# Fitting a nanobody to 3-dehydroquinate dehydratase

An arginine projects from a helix of bacterial 3-dehydroquinate dehydratase, among glutamates and isoleucines, at the site a nanobody was designed to cover. All structures and binding outcomes here were computed, and none was measured experimentally.

Target: MKILLLNGVNMNMLGRRDPALYGTLTLVELEEIVSERAALIGATVVAEQSNCEGKLVDILQQTDADAVVFNAGAYSHYSYALRDCIECIAVPVVEVHMTDIYKRKEFRHTDVLADVCRARFYGNGINSYIEAVDFAVREWGKNE

Starting nanobody: EVQLVESGGGLVQAGGSLRLSCVASGITDLKGLSAWYRQPPGNERDWVATIYKSYTDYADSVKGRFTVSRDNAKNTLYLQMNSLEPEDTATYYCWDGAHNIWGQGTLVTVSS

The two are predicted to dock like this:
Amino acid sequence: MKILLLNGVNMNMLGRRDPALYGTLTLVELEEIVSERAALIGATVVAEQSNCEGKLVDILQQTDADAVVFNAGAYSHYSYALRDCIECIAVPVVEVHMTDIYKRKEFRHTDVLADVCRARFYGNGINSYIEAVDFAVREWGKNE
Amino acid sequence: EVQLVESGGGLVQAGGSLRLSCVASGITDLKGLSAWYRQPPGNERDWVATIYKSYTDYADSVKGRFTVSRDNAKNTLYLQMNSLEPEDTATYYCWDGAHNIWGQGTLVTVSS
């Protein structure tokens, strides 16, 4: 089973952001941890990151992965381009946020991707990604 | 076989401290991805802290008060809990990500 780990806007700045919210983990370290977890449960991870909304759309449309684990960053709050993309592609998308967006400022409470994604995991830091990978393998990893 | 055994729970007054331990036995150890979860009475299990190699991460509700650590020589995962509040009352579980194994839990009760 192949999983696309897709991180959106500003996720390349992980480790340089507010440590109270995002901790000290870098994006490379996050990708490493998620890939090692996936390998233990029979999946391979391909990791991509972009700050560009259009690039994220292109990656989602072109992926040959069996599932996507997607943290869109701030785009999750307002990008109908990504919402419509997820809705029209066949590949299932599991949404992730590292923080509990409902404990943050009100403008972050809107999530326009949520109802087009198959599940959502948030508020648990790196564990939100682990939960999303475990979910994807359970739901679509049907290799006995 | 691998078993995880938590210990160190008990009754403590608000503002106090406890140190939980999770000892792994069997062929496997706690060297990979490991975590602490807790289940408050009548509620769902919540994530508390994660450790992977040297990296640690914490739930917002415990940041600055709890510290997760590991002693590879003793095959033991620790949770140091300081400045305890009544809201920290829960059964605390150790999780080994390599085998997806949970401990039996240790009860922590924080009185006001």
């Amino acid at each position: 089973m192949k999983i696309l780990l897709l991180n959106g806007v500003n996720m390349n700045m992980l480790g340089r952001r507010d440590p109270a919210l995002y901790g000290t983990l870098t994006l490379v370290e996050l990708e490493e941890i998620v890939s090692e977890r996936a390998a233990l449960i029979g999946a391979t991870v391909v990791a991509e990151q972009s700050n560009c909304e259009g690039k994220l759309v292109d990656i989602l449309q072109q992926t040959d992965a069996d599932a996507v684990v997607f943290n869109a960053g701030a785009y999750s709050h307002y990008s109908y381009a990504l919402r419509d993309c997820i809705e029209c592609i066949a590949v299932p998308v599991v949404e992730v946020h590292m923080t509990d967006i409902y404990k943050r400022k009100e403008f972050r409470h809107t999530d326009v991707l949520a109802d087009v994604c198959r599940a959502r995991f948030y508020g648990n830091g790196i564990n939100s990604y682990i939960e999303a990978v475990d979910f994807a393998v359970r739901e679509w990893g049907k290799n006995e | 076989e691998v078993q995880l055994v938590e210990s160190g729970g008990g009754l403590v007054q608000a503002g106090g401290s406890l140190r939980l331990s999770c000892v792994a036995s069997g062929i496997t150890d706690l060297k990979g991805l490991s975590a602490w979860y807790r289940q408050p009475p009548g509620n769902e299990r919540d994530w508390v802290a994660t450790i992977y190699k040297s990296y640690t991460d914490y739930a917002d509700s415990v940041k600055g008060r709890f510290t997760v650590s590991r002693d590879n020589a003793k095959n033991t995962l620790y949770l140091q809990m300081n400045s305890l509040e009544p809201e920290d009352t829960a059964t605390y579980y150790c999780w080994d990500g390599a085998h997806n194994i949970w401990g039996q839990g240790t009860l922590v009760t924080v009185s006001s």

Numbering is sequential along each chain. Mutations always belong to the binder, and the starting design was the first running best.

## 1. D57→E / A98→D

D57 in CDR2 grazed target G125 and I126, and A98 in CDR3 grazed target R37 and L40. The pair made for an essentially unchanged binder in the prediction. E57 reached G125 and hydrogen-bonded to the I126 backbone, and D98 met L40, but binder W47 left target N127, perhaps offsetting those gains. Neither mutation was kept.

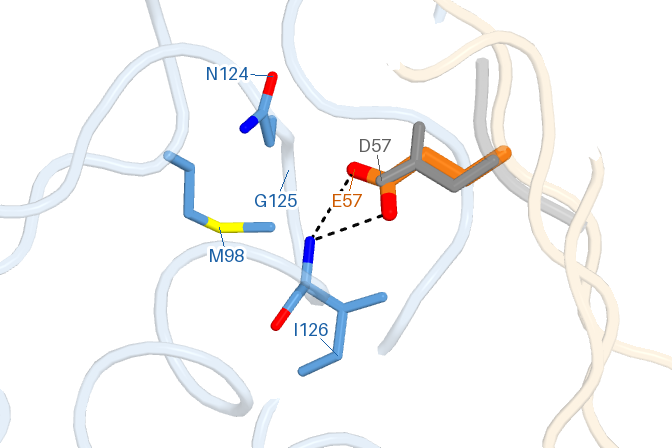
D57→E near target N124, G125 and I126, with the old side chain gray, the new one orange and the target blue. Throughout, dashed lines are the polar contacts of just the one model drawn; the text counts only contacts that most of the models share.

## 2. L33→F / Y52→S

L33 in CDR1 lay against target I130, while Y52 in CDR2 covered target I33 and E36 and hydrogen-bonded to the latter. Under these mutations, predicted affinity went down. The variant could not be placed reliably; serine may have left the helix uncovered, or phenylalanine crowded it.

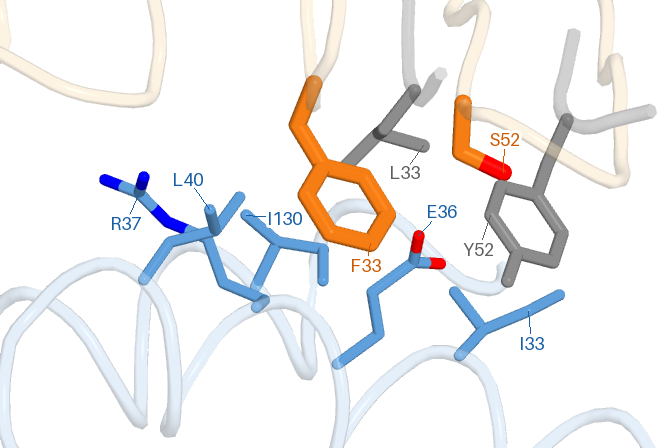
L33→F / Y52→S near target I33, E36 and I130.

## 3. Y52→N / Y55→H

Y52 rested on the helix, and Y55, also in CDR2, on target loop residue L25. With both replaced, the binder plausibly bound worse, by the prediction. Its position was uncertain, possibly because smaller, more polar side chains suited these greasy partners poorly.

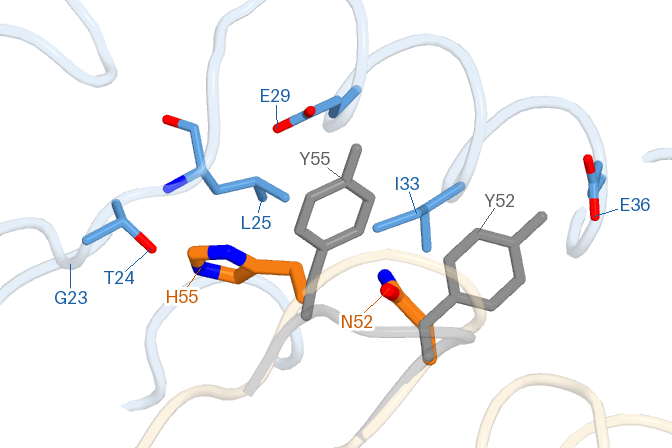
Y52→N / Y55→H laid onto the earlier pose, near target L25, I33 and E36.

## 4. D57→N / A98→M

Both original residues only brushed the target, D57 at G125 and I126, A98 at R37 and L40. This variant was predicted to bind about the same and was set aside. The pose shifted: binder M98 lay along target E36, R37 and L40, hydrogen-bonding to R37 through a backbone group, and binder L33 and W95 gained partners. However, binder G97 lost its bond to R37, and W47 and Y52 each lost a contact, suggesting an even trade.

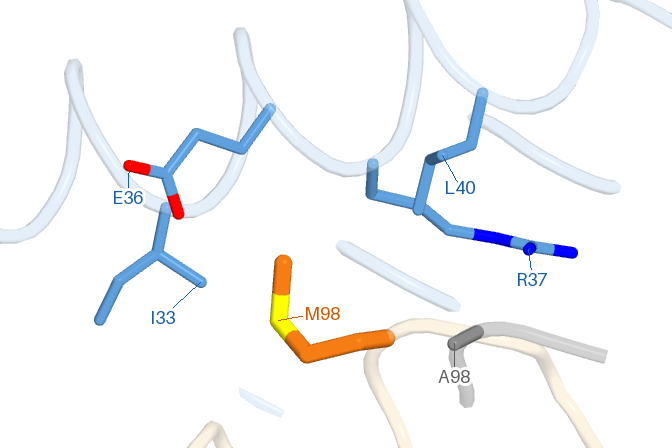
A98→M near target E36, R37 and L40.

## 5. Y52→D / D57→T

Y52 touched target I33 and E36, whereas D57 skimmed G125 and I126. Checked computationally, the pair looked like a downgrade. No dependable pose emerged. Aspartate would remove the ring and bring negative charge near E36, either of which could hurt.

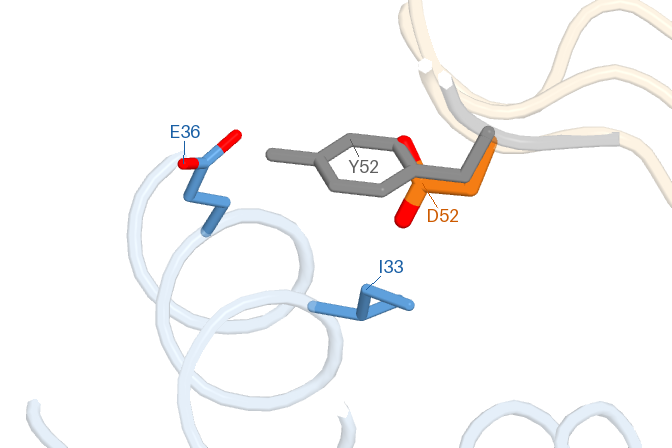
Y52→D laid onto the earlier pose, near target I33 and E36.

## 6. L33→Y / Y55→D

L33 and Y55 made hydrophobic contacts with target I130 and L25, respectively. With these mutations installed, the binder was expected to prove inferior. Its placement was unresolved; tyrosine might have been too bulky, and aspartate is a poor neighbor for leucine.

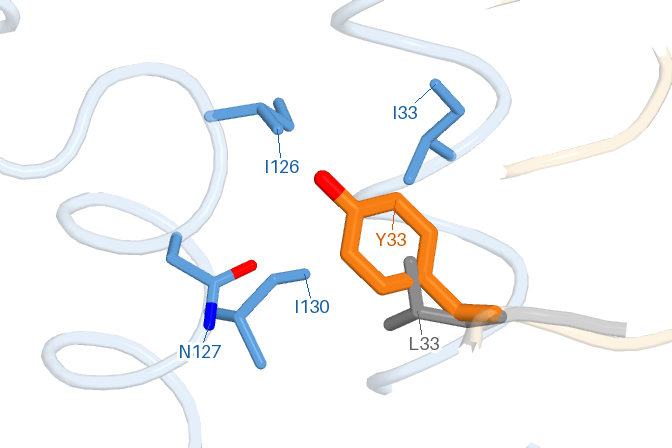
L33→Y laid onto the earlier pose, near target I33, I126 and I130.

## 7. L33→P / T50→V

L33 touched target I130, and T50 in CDR2 hydrogen-bonded to target N127. The changes made for a worse binder in the model, with no trustworthy pose. Valine matches threonine's shape but lacks its hydroxyl, and proline may have distorted CDR1.

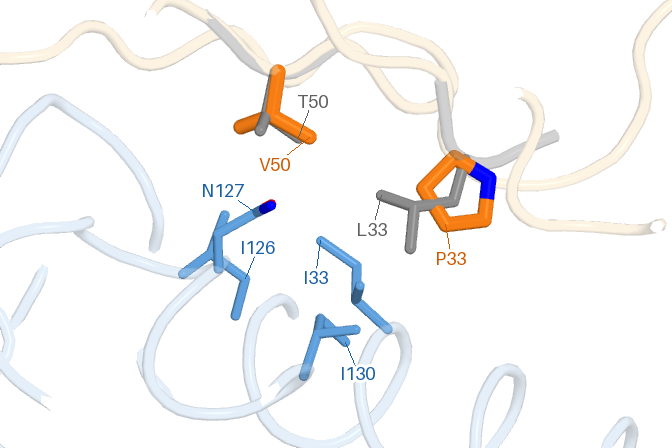
L33→P / T50→V laid onto the earlier pose, near target N127 and I130.

## 8. L33→Y / A35→R

L33 sat against target I130, while nearby A35 had no lasting partner on the target. Under this pair, computed affinity fell. The binding geometry was unclear, though two enlarged side chains could have overfilled the space.

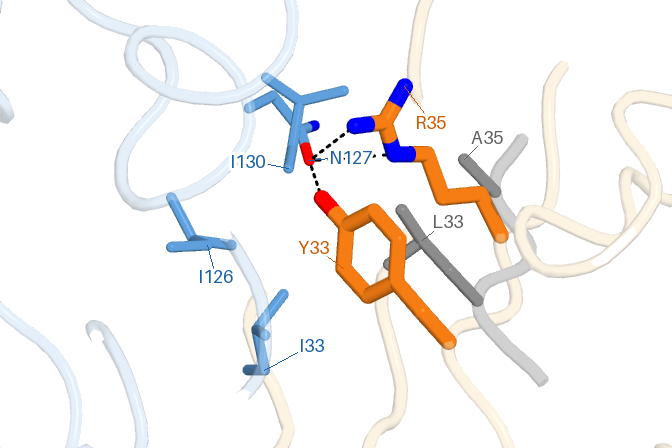
L33→Y / A35→R near target I126, N127 and I130.

## 9. L33→I / Y55→F

L33 again started on target I130, and Y55 on target L25. With both swapped, the modelled binder plausibly bound about the same. The binder's new isoleucine met target I33 instead, and F55 kept L25 while adding I126. Preserving size and hydrophobic character apparently sufficed, and the Y55 hydroxyl seemed dispensable. The running best stayed unchanged.

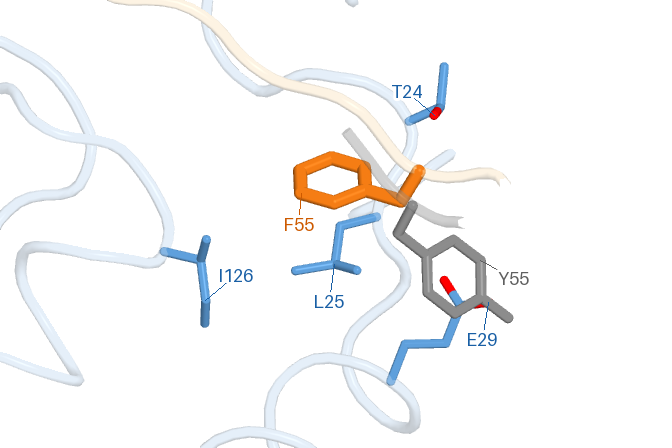
Y55→F near target L25 and I126.

## 10. L33→F / Y52→M

L33 contacted target I130, and Y52 contacted target I33 and E36. This variant was predicted to bind worse and found no convincing placement. Both replacements were hydrophobic, so shape may have mattered as well as greasiness.

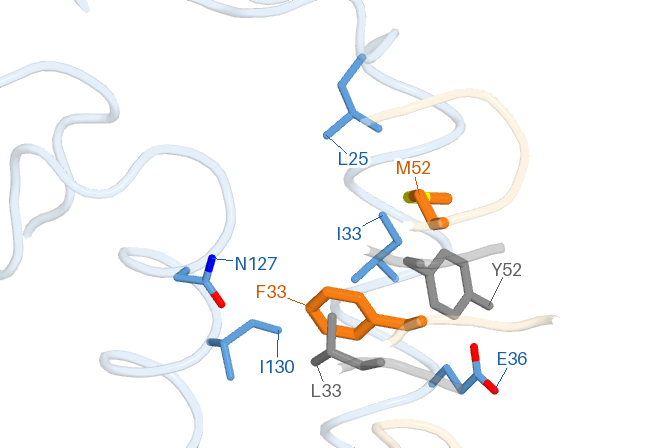
L33→F / Y52→M near target I33, E36 and I130.

## 11. T50→D / Y52→V

T50 hydrogen-bonded to target N127, and Y52 to target E36. In silico, the pair looked like a step down. The pose was uncertain; burying a charge at position 50 could be costly, and valine lacks tyrosine's reach.

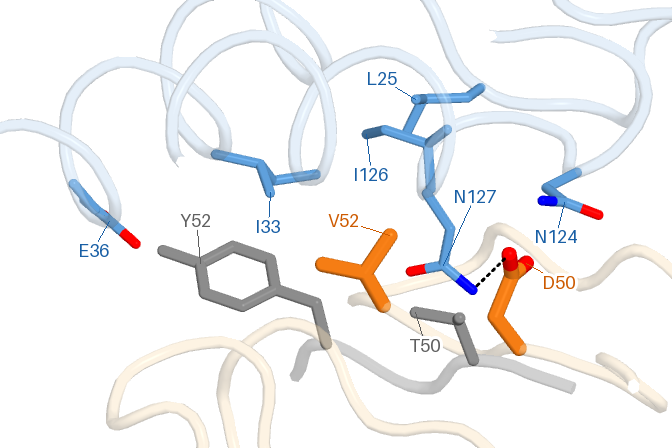
T50→D / Y52→V near target I33, E36 and N127.

## 12. L33→A / T50→S

L33 leaned on target I130, beside the bond from T50 to target N127. With both trimmed, the binder was expected to be inferior, and it could not be positioned securely. Serine retained a hydroxyl, so lost hydrophobic bulk at either position was a possible cause.

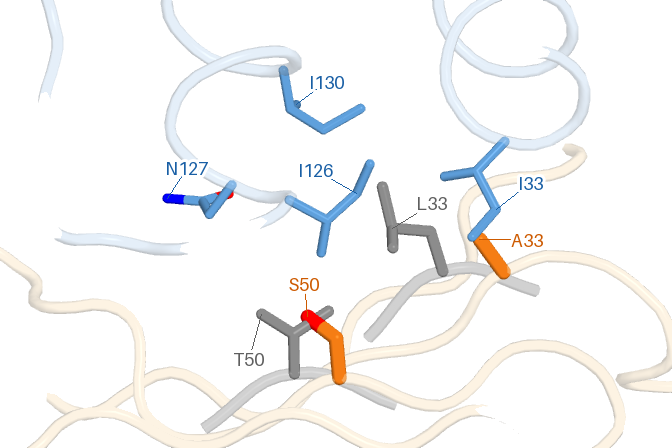
L33→A / T50→S near target N127 and I130.

## 13. Y52→R / Y55→P

These tyrosines covered target I33, E36 and L25. Replacing them made for a poorer predicted binder, without a reliable pose. Arginine could in principle pair with E36, but losing both rings and constraining the loop with proline may have outweighed that.

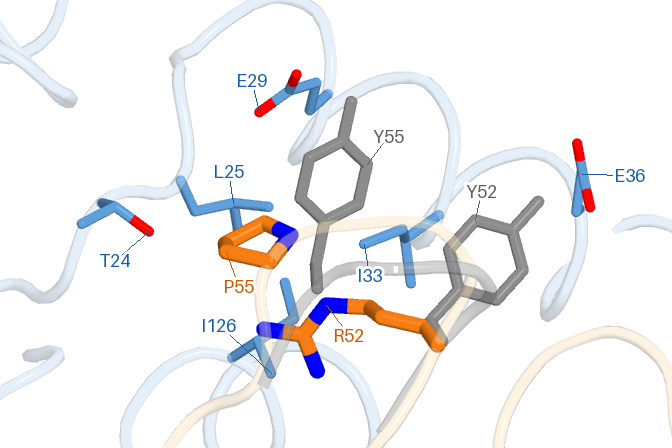
Y52→R / Y55→P laid onto the earlier pose, near target L25, I33 and E36.

## 14. G97→M / A98→G

G97 in CDR3 made a backbone hydrogen bond to target R37, and A98 grazed R37 and L40. Under these mutations, predicted affinity rose sharply, and the variant became the running best.

M97 spread across target I33, E36, R37 and I130, while G98 only brushed L40. Methionine probably filled space that glycine had left empty, touching both isoleucines and the hydrocarbon stems of the charged residues. G98 may have helped the loop accommodate it; neither mutation was tested alone. The gain came although the backbone bond disappeared, binder Y52 left E36, and binder Y37 lost its hydrogen bond to target N127.

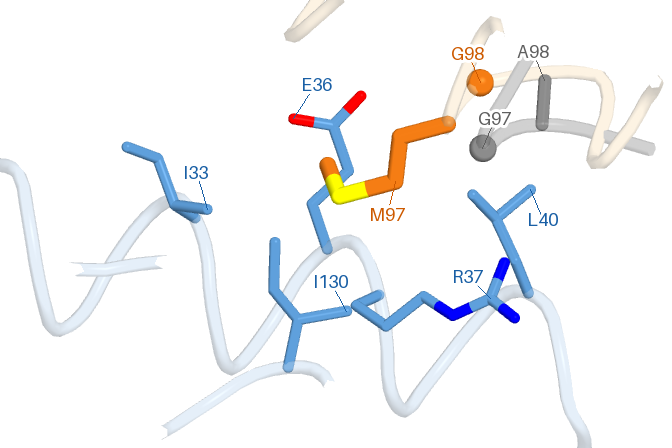
G97→M / A98→G near target I33, E36, R37 and I130.

## 15. T50→M / M97→I

T50 hydrogen-bonded to target N127, and M97 spanned I33, E36, R37 and I130. With both replaced, the binder plausibly bound far worse than the running best, by the prediction. No credible pose remained. Branched isoleucine may have lacked methionine's flexible reach, while M50 added bulk and removed a hydroxyl. Both were discarded.

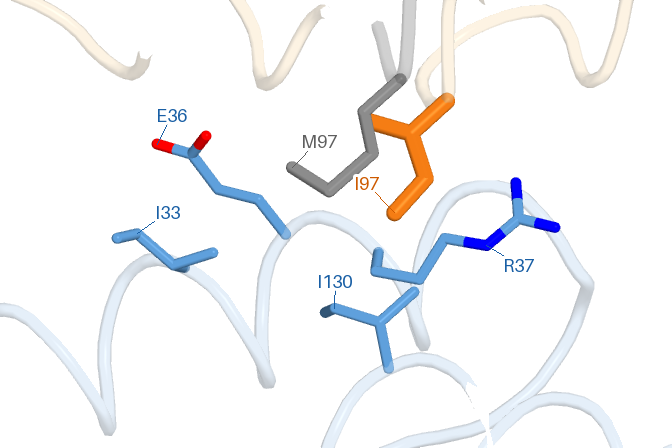
M97→I near target I33, E36, R37 and I130.

## 16. S54→T / N100→D

S54 in CDR2 had no persistent contact, and N100 in CDR3 hydrogen-bonded to target R37. This variant was predicted to bind better and became the running best. T54 still stood clear of the target, but binder D100 formed a salt bridge with R37. Adding charge to an existing polar contact was the likelier explanation, although the mutations were not separated.

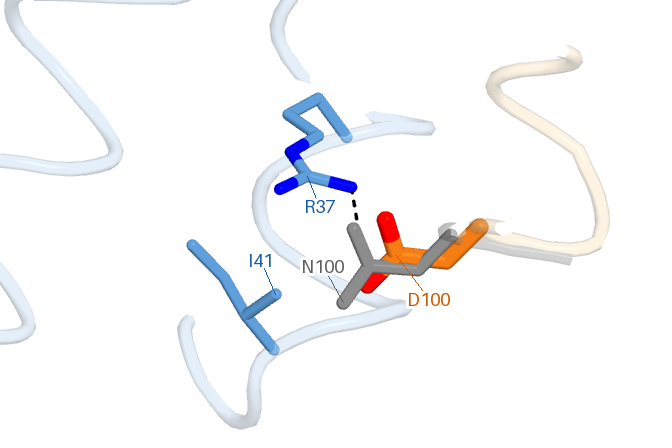
N100→D near target R37 and I41.

## 17. T28→P / D29→E

Neither CDR1 residue had a regular partner on the target. Checked computationally, the pair looked like a wash and was not kept. Both new residues stayed off the target. Binder K53 gained a salt bridge with target E32, but the contacts did not explain why this brought no benefit.

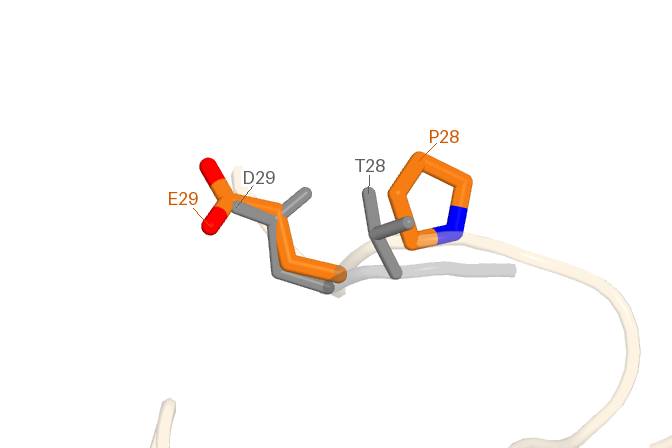
T28→P / D29→E, with no target residue close enough to draw.

## What the predictions favor

The overall best was variant 16, carrying S54→T / G97→M / A98→G / N100→D. It was predicted to bind far better than the start, with moderate confidence in its interface.

Final nanobody: EVQLVESGGGLVQAGGSLRLSCVASGITDLKGLSAWYRQPPGNERDWVATIYKTYTDYADSVKGRFTVSRDNAKNTLYLQMNSLEPEDTATYYCWDMGHDIWGQGTLVTVSS

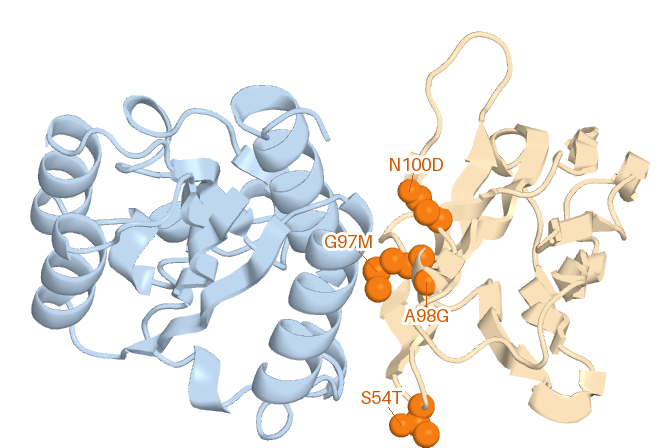
The final complex, with the target pale blue, the binder pale orange and side chains differing from the start as orange spheres.

The predictions favored hydrophobic cover over target I33, I126 and I130: a flexible methionine at binder position 97, next to G98, with leucine or isoleucine at 33 and W95 against I130. They favored an acid at binder position 100, facing target R37. In CDR2, they favored aromatic rings, with Y52 finally over target E29 and I33, and tyrosine or phenylalanine at 55 against target L25.

Binder T50 supplied a hydrogen bond to target N127, and framework W47 covered N124 and N127. Framework D60 paired with target K103, though it also lay near a like charge, the target's own D100.

Every variant that replaced T50 or Y52, removed the six-membered ring at 55, or put an aromatic residue, alanine or proline at 33 fared worse. Those mutations all came in pairs, so individual blame remained uncertain, but the predictions favor avoiding them.